The target is an OB-fold nucleic acid binding domain-containing protein from an Acidobacteriota bacterium.

Target sequence: MTVATGPGLGGVLLLGLLAGAAPAAGHHAFSAEFDADRPLRLVGTVSRTEWINPHSWIHVDVEGEDGEVVTWAIECGAPNALMRRGLNKNSVPVGTELVIDGFGAKNGSNTANARDITFPDGSQFFVGSSGIGAPYERR

Starting minibinder: QDYLKELDELLEKYKDDAEIQEIIKEMRENLEDNLKKGFNVDQAFKNQMEYLKGVLEEKERERQ

This is the structural model for those sequences.
């Protein structure tokens, strides 16, 4: 008899993976890179910013207790969204100390998705992205 | 200065432009939230108005 019916085991093994991995209909760019179950808070000094589409970036130097400095890349919303909220490229000059609340990367890199930033005067701005499926989205 | 009143006057001035209406409403909501928290909003309002000025200038060029 034919041996062509023998590879049914391979098909069965893939069934469970497709079912478990098939949140694709609900998946957004956020959950591909960031982890909603890893909230984080960073305190750092701005070293560079990028006011570009589709996401602005704020780079901050974070000093550990041992004095070692690690630079974090912080993903924010698009420039026009931030500007409607009262920020622009001049709001976050190099040297500004920020408190950043957001979510860490799944891969453990020094990259975060920001929800809020807090300035030294205590003012706080929502800087989150739209349309990526982040936990702070209301749309 | 009464920033919310200025934004309300702009909403009336541009009442027939749905795009400008949505922008000003979002600006107003964000500014009001910060005011309720007790933050100084002078710089944020200045930045918002610079942004809106740019949007309005672009729309004027498109009409020419």
């Amino acid at each position: 008899m034919t041996v062509a019916t023998g590879p049914g085991l391979g098909g069965v093994l893939l069934l469970g993976l497709l079912a478990g991995a098939a949140p694709a209909a609900g998946h957004h760019a956020f959950s591909a890179e960031f982890d909603a179950d890893r909230p984080l808070r960073l305190v750092g000094t701005v070293s560079r910013t990028e006011w570009i589409n589709p996401h602005s970036w704020i780079h901050v130097d974070v000093e550990g207790e041992d004095g070692e400095v690690v630079t974090w890349a912080i993903e924010c919303g698009a420039p026009n969204a931030l500007m409607r909220r009262g920020l622009n490229k001049n709001s976050v000059p190099v040297g500004t100390e920020l408190v950043i609340d957001g979510f860490g990367a799944k891969n453990g890199s020094n990259t975060a998705n920001a929800r809020d930033i807090t300035f030294p005067d205590g003012s706080q701005f929502f800087v989150g992205s739209s349309g990526i499926g982040a936990p702070y989205e209301r749309r | 200065q009464d920033y919310l009143k200025e934004l309300d006057e702009l909403l009336e001035k541009y009442k027939d432009d749905a795009e400008i209406q949505e922008i000003i409403k979002e600006m107003r909501e964000n500014l009001e939230d910060n005011l309720k928290k007790g933050f100084n909003v002078d710089q944020a309002f200045k930045n918002q108005m610079e942004y809106l000025k740019g949007v309005l200038e672009e729309k004027e060029r498109e009409r020419q």

All structures and binding outcomes described here are computed predictions, with no measurements behind them.

## Variant 1: E6M

E6M is predicted to be harmless, though it brings no real gain. Position 6 lies in the binder's first helix, where neither the charged glutamate nor the hydrophobic methionine keeps up any contact with the target. The starting design remains the template, meaning the best design so far and the one on which the next variant is built.

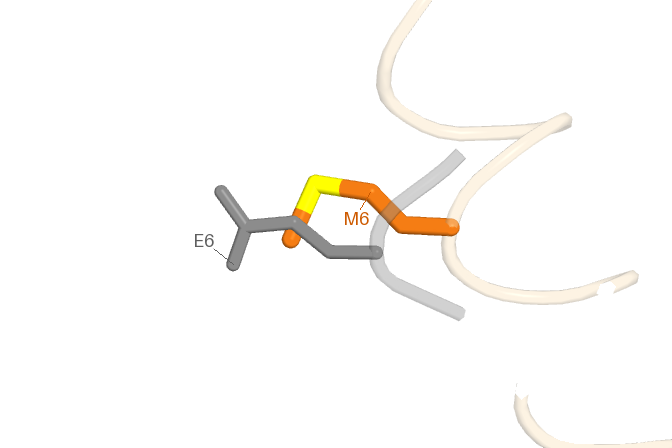
E6M, with the old side chain in gray and the new one in orange; target residues, blue in close-ups, are too distant to appear here. Here and below, any dashes link polar atoms that lie close in one sampled model; the description keeps to bonds found in a majority of the models.

## Variant 2: N47H

N47H is expected to hurt badly. In the template, this helix 3 asparagine rests on target G86 and hydrogen-bonds to its backbone, as well as to target N88 and S91. With histidine, the binder can no longer be placed reliably on the target. A small amide both donates and accepts hydrogen bonds, and the bulkier ring probably cannot match its geometry. The template keeps N47.

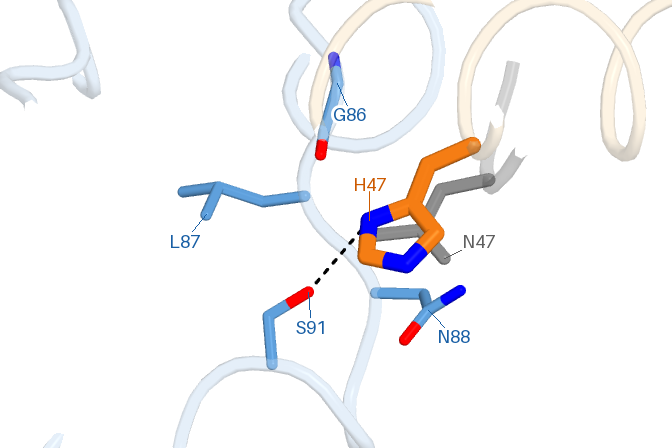
N47H beside target residues G86, L87, N88 and S91.

## Variant 3: F39I+A44K

F39I+A44K is predicted to be very harmful and is dropped. Binder F39, in the loop between helices 2 and 3, lies against target G122 and S123, while A44 in helix 3 touches target F125. The variant has no dependable binding arrangement. A long, charged lysine may be a poor neighbor for that phenyl ring, but its effect cannot be separated from the loop substitution.

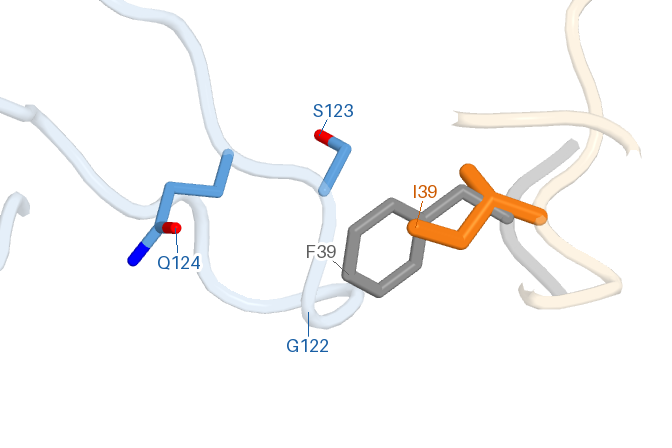
F39I near target residues G122, S123 and Q124.

## Variant 4: M27Q+A44I+Q48M

Together, M27Q+A44I+Q48M are expected to hurt a great deal, so the template stands. Its M27, in helix 2, leans on target R84, and its A44 meets target F125. Its Q48, in helix 3, touches target G86 and hydrogen-bonds to the R84 backbone. The variant changes size or polarity at all these sites, and its docking is too uncertain to show which substitution is responsible.

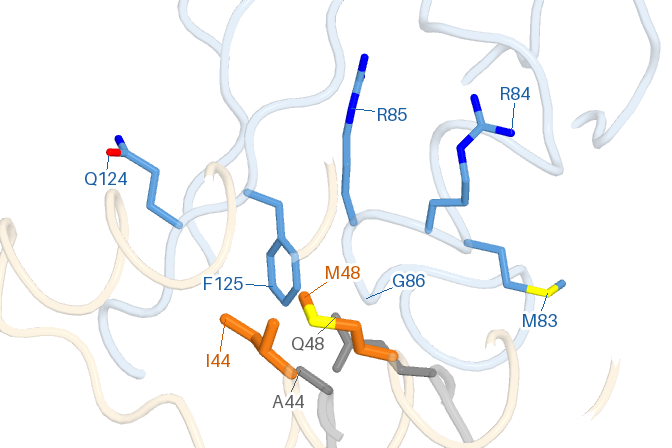
Q48M and A44I with target residues M83 to G86, Q124 and F125.

## Variant 5: E26L+N47D+Q48L

E26L+N47D+Q48L is predicted to be severely harmful. Leucine cannot form the salt bridge that binder E26, in helix 2, makes with target R84, nor the hydrogen bond from binder Q48 to that arginine's backbone. Aspartate keeps the shape of binder N47 but loses its side-chain donor. Removing so much polar bonding could explain why no convincing complex emerges. None of the substitutions is kept.

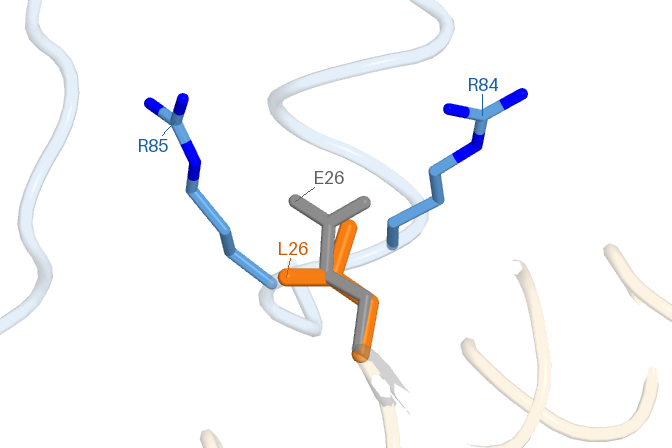
E26L overlaid on the template's pose, with target R84 and R85.

## Variant 6: M27F+A44V

The pair M27F+A44V is expected to hurt sharply and is discarded. Both binder positions stay hydrophobic, but a rigid ring replaces the flexible methionine against target R84, and a branched valine replaces the alanine against target F125. Crowding is a plausible cause, although the model does not settle on a binding geometry that could show it.

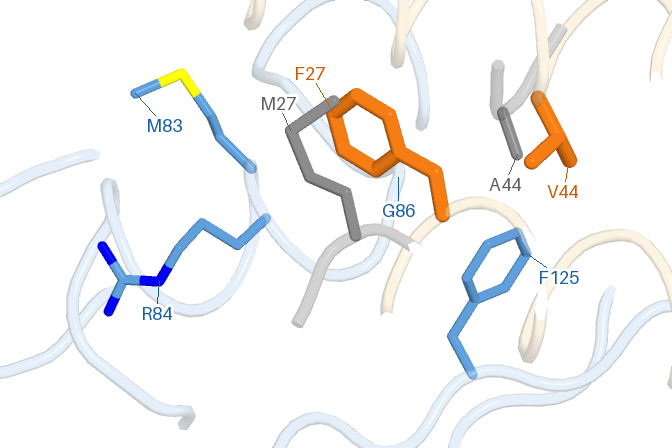
A44V and M27F alongside target M83, R84, G86 and F125.

## Variant 7: N30Q+A44I+Q48I

N30Q+A44I+Q48I is predicted to be harmful. In binder helix 2, Q30 keeps the asparagine's contact with target R85 and reaches further, touching F125 and hydrogen-bonding to the Q124 backbone. Binder I44 still meets target F125, so a larger residue can fit there.

However, binder I48 only grazes target M83 to G86, giving up the glutamine's hydrogen bond to the R84 backbone, and binder E26 stops packing against target R84. These losses may outweigh the gains. The template is unchanged.

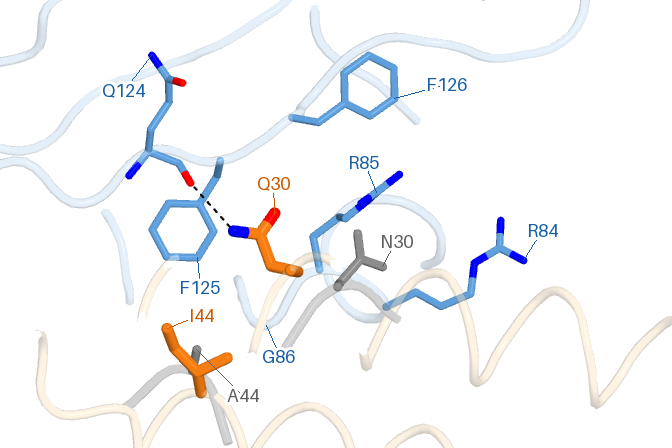
N30Q and A44I with target residues R84 to G86 and Q124 to F126.

## Variant 8: N34F+F39I+Q48R

N34F+F39I+Q48R is expected to hurt heavily and is set aside. In the template, N34 of helix 2 just brushes target Q124 and F125, binder F39 covers target G122 and S123, and binder Q48 bonds to the target's R84 backbone. The variant cannot be docked with confidence. An arginine at position 48 might be repelled by target R84 and R85, though the other substitutions could matter as much.

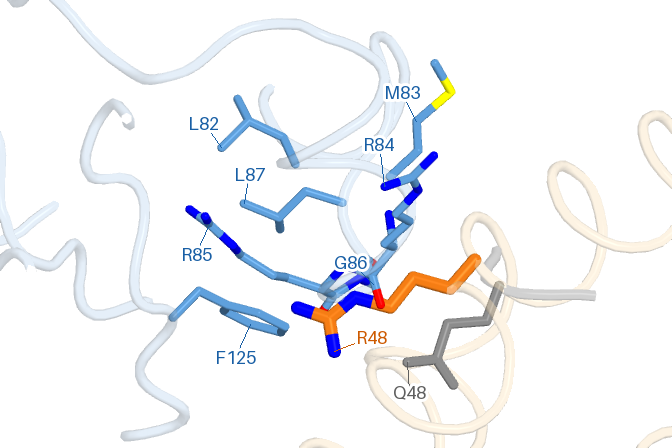
Q48R superimposed on the template's pose, among target L82 to L87 and F125.

## Variant 9: I23M+A44T+N47S

The combination I23M+A44T+N47S is predicted to be highly harmful. It alters binder I23, which rests on target R84 from helix 2, and puts a polar, branched threonine next to target F125. Serine may also be too short to reproduce the hydrogen bonds from binder N47 to target G86, N88 and S91. Without a trustworthy complex, these remain guesses, and the template stays.

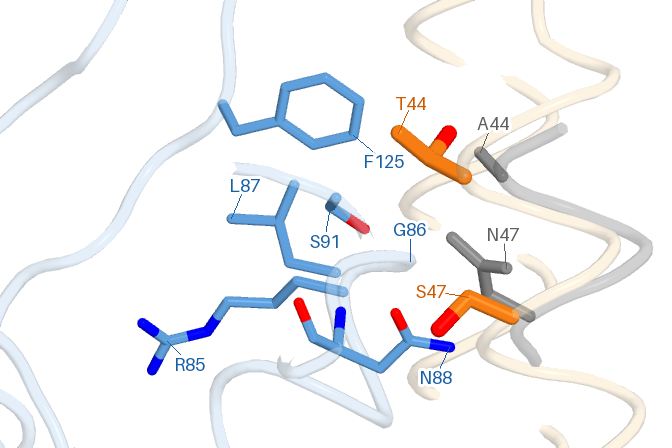
N47S and A44T laid onto the template's pose, with target R85 to N88, S91 and F125.

## Variant 10: I23H+M27L+N47H

I23H+M27L+N47H is expected to hurt severely and is not kept. Binder I23 and M27 both supply hydrophobic contact to target R84, and the variant's own contacts cannot be assigned reliably. N47H alone already causes a large predicted loss, so this result says little about the substitutions in helix 2.

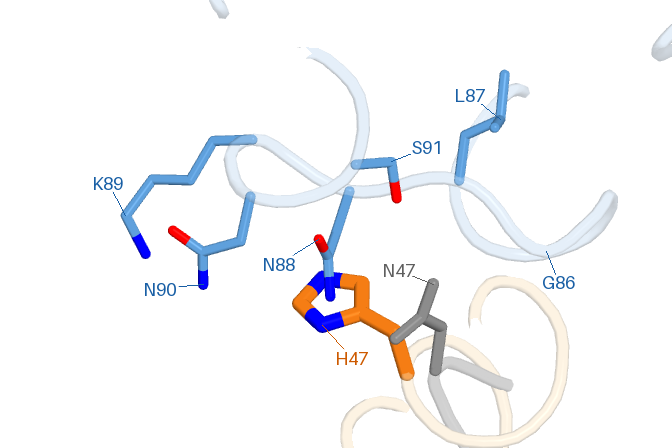
N47H placed on the template's pose, next to target residues G86 to S91.

## Variant 11: M27I+N34D+Q48L

M27I+N34D+Q48L is predicted to be strongly harmful, leaving the template as it is. Isoleucine reshapes the binder's contact with target R84, aspartate brings a charge near target Q124 and F125, and leucine lacks the amide with which binder Q48 bonds to the target's R84 backbone. Any of these could contribute, since the variant finds no well-defined position on the target.

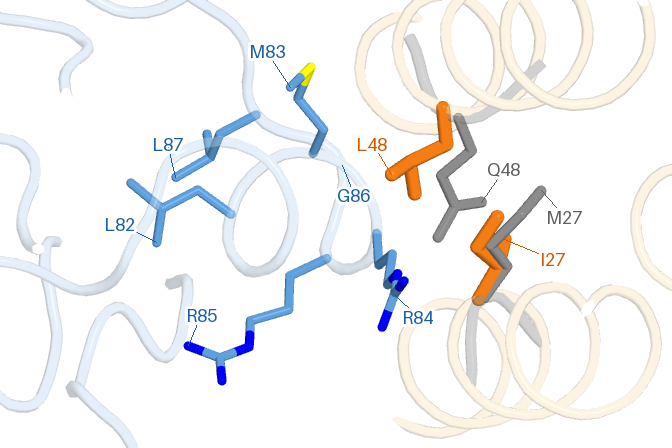
Q48L and M27I overlaid on the template's pose, with target L82 to L87.

## Variant 12: N30I

On its own, N30I is expected to hurt badly. Binder N30 lies against target R85, and with isoleucine the placement of the whole binder becomes uncertain. The contacts do not explain this, as the asparagine has no hydrogen bond to the target to lose. The variant is dropped.

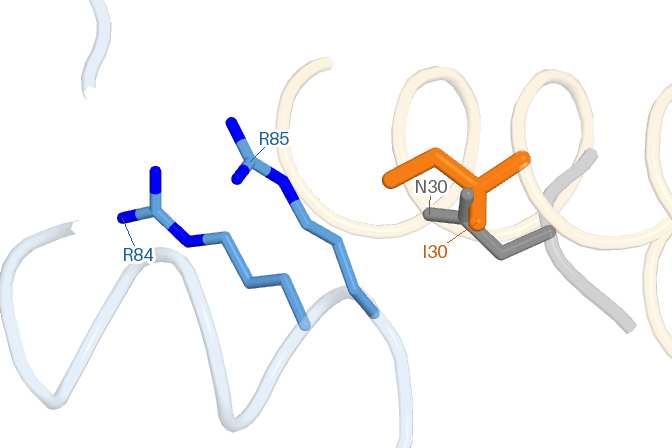
N30I beside target R84 and R85.

## Variant 13: N30I+D33S+E62A

N30I+D33S+E62A is predicted to be helpful and becomes the new template. Binder I30 touches both R85 and F125 of the target, a reasonable setting for a hydrophobic side chain. Binder N34 now rests on target S123 and hydrogen-bonds to the Q124 backbone, and binder F39 extends its contact to target D121. Binder E26 loses its packing against target R84 but keeps the salt bridge.

Neither position 33 in helix 2 nor position 62 in helix 3 holds a lasting contact with the target, before or after. Yet D33S, E62A or both reverse the outcome of N30I alone, perhaps through an indirect effect on the binder's charge or the way its helices sit.

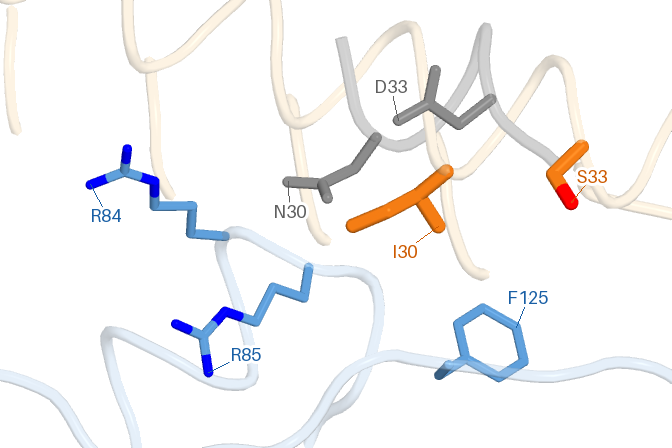
N30I and D33S with target R84, R85 and F125.

## Variant 14: E26D+N47Q+E50R

E26D+N47Q+E50R is expected to hurt greatly and is rejected. In the new template, E26 forms salt bridges with target R84 and R85, binder N47 hydrogen-bonds to target G86 and N88, and E50 in binder helix 3 touches target M83. No credible complex is predicted for the variant. Shortening the acid or lengthening the amide could misalign those polar bonds, while E50R adds positive charge near an already positive patch.

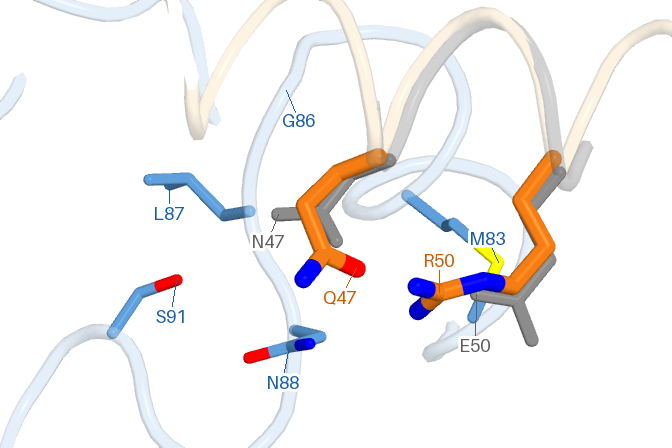
N47Q and E50R laid onto the template's pose, near target M83, G86 to N88 and S91.

## Variant 15: N34D+F39L+N47D

N34D+F39L+N47D is predicted to be very harmful. Binder N34 and N47 hydrogen-bond to the target backbone at Q124 and G86, respectively, and binder F39 spans target D121 to S123. A charged aspartate cannot donate a hydrogen bond to a backbone carbonyl, which may be why the binding mode becomes unclear, although F39L could share the blame. The template is retained.

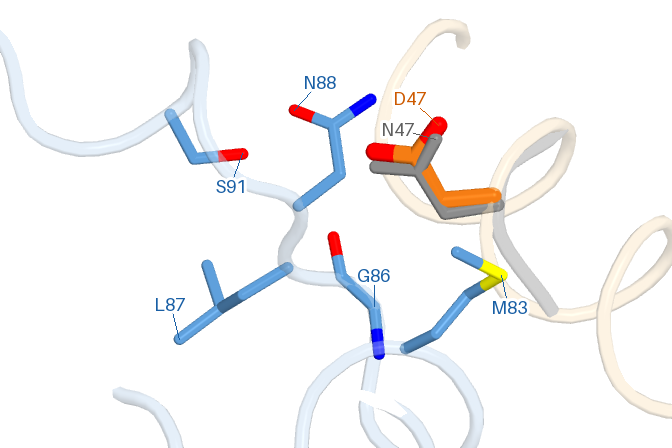
N47D superimposed on the template's pose, with target M83, G86 to N88 and S91.

## Variant 16: E50F

E50F is expected to hurt. The phenylalanine contacts target M83, just as the glutamate does, and binder N47 now touches that methionine too. Meanwhile, binder M27 loses contact with target R84. An aromatic ring is usually a good partner for methionine, but here it may shift the binder at the expense of helix 2. The template keeps E50.

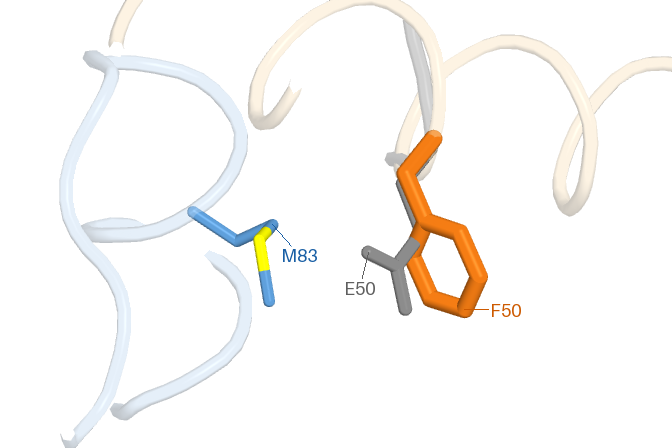
E50F next to target M83.

## Variant 17: I23V+A44T+E50S

I23V+A44T+E50S is predicted to be severely harmful and goes no further. It shortens the binder side chains that meet target R84 and M83, and enlarges the alanine tucked against target G86 and F125. Lost packing or a poorly fitting threonine could be responsible, but the predicted complex is too uncertain to tell.

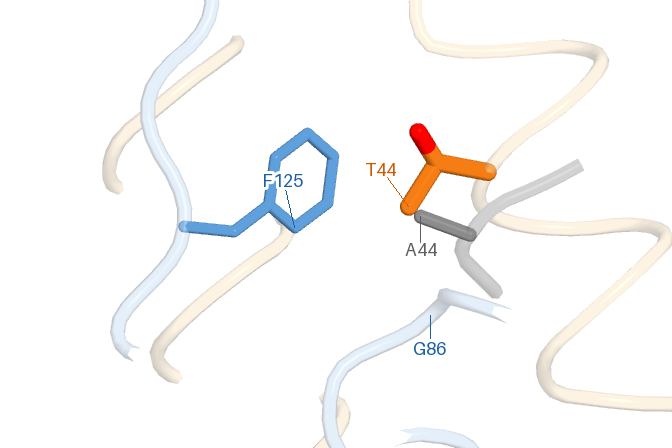
A44T with target G86 and F125.

## Variant 18: M27Q+F39N

M27Q+F39N is expected to help, and both substitutions enter the template. Where binder M27 simply leans on target R84, glutamine uses a similar reach to hydrogen-bond to its backbone. In the binder's loop, the smaller N39 keeps contact with target S123 but lets go of D121 and G122.

Elsewhere, binder Q48 gains packing and a backbone hydrogen bond with target R85, while binder N47 and E50 stop packing against target N88 and M83, respectively. The new backbone bonds may account for the gain, but neither substitution can take the credit alone.

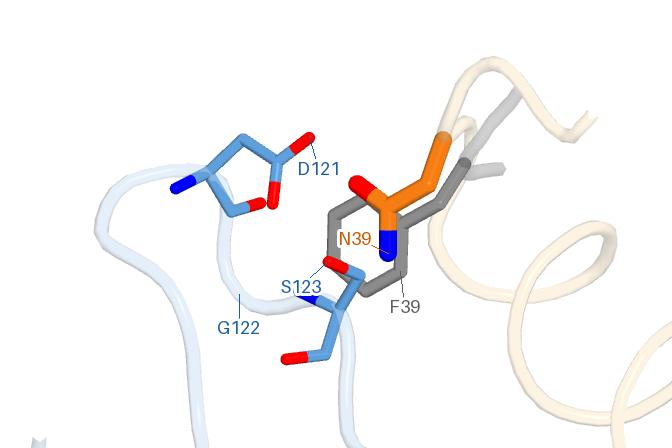
F39N near target D121, G122 and S123.

## Variant 19: Q48M

Q48M is predicted to be helpful and is carried forward. Methionine gives up the glutamine's hydrogen bond to the backbone of target R85 but lies against both R85 and G86, and binder E50 regains contact with target M83. A flexible, unbranched hydrophobic chain may fit this surface well enough to repay the lost bond.

M27Q and Q48M also appear in variant 4, with its large predicted loss. That casts suspicion on A44I, although the template differs too.

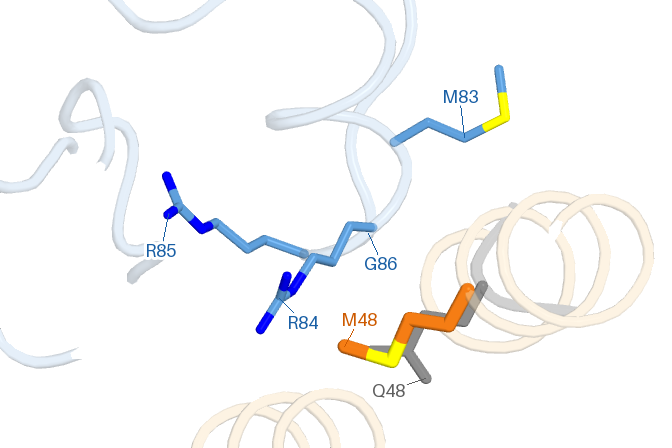
Q48M with target residues M83, R84, R85 and G86.

## The final design

The best design overall is variant 19, which carries M27Q+N30I+D33S+F39N+Q48M+E62A and is predicted to be a far better binder than the starting design.

Final sequence: QDYLKELDELLEKYKDDAEIQEIIKEQREILESNLKKGNNVDQAFKNMMEYLKGVLEEKERARQ

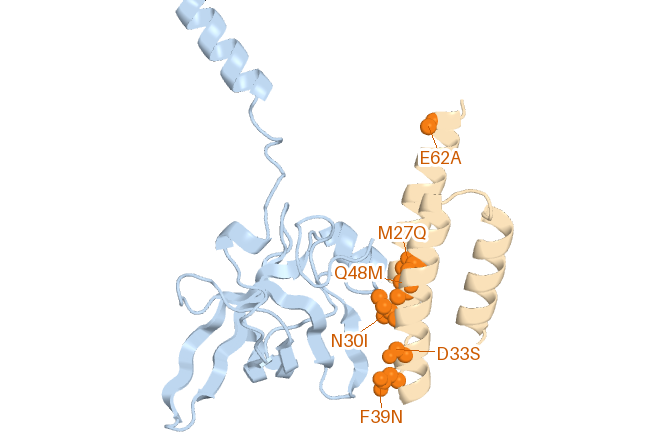
The whole final complex, with the target in pale blue, the binder in pale orange and side chains that differ from the start as orange spheres.

## What this target wants from a binder

In the confidently modelled final complex, binder helices 2 and 3 cover the target's helix and loop from N80 to N88, along with its nearby strand from G122 to F125.

Around target R84 and R85, the predictions favor a mix of charge, hydrogen bonding and hydrophobic contact. The binder supplies E26 for salt bridges, Q27 for a backbone bond, and I23, I30 and M48 for packing. Methionine at 48 is the only substitution expected to help as a lone change, and every combination with leucine, isoleucine or arginine there fares worse. Isoleucine at 30 is favored alongside D33S+E62A, but strongly disfavored alone.

In binder helix 3, the predictions favor asparagine at 47, bonding to target G86 and N88, and a small alanine at 44 against target G86 and F125. Every variant that replaces either one loses ground, though only N47H is tested in isolation. Binder E50 is preferred to phenylalanine beside target M83. Binder Y51 lies against target N80, M83 and R84, but is never varied.

Along the target strand, the favored design uses polar side chains: binder N34 and K37 bond to the target backbone at Q124 and G122, and binder N39 touches target S123. On the weaker evidence of combined substitutions, the predictions argue against aspartate at binder positions 34 and 47, extra bulk at 44, and giving up the glutamate at 26.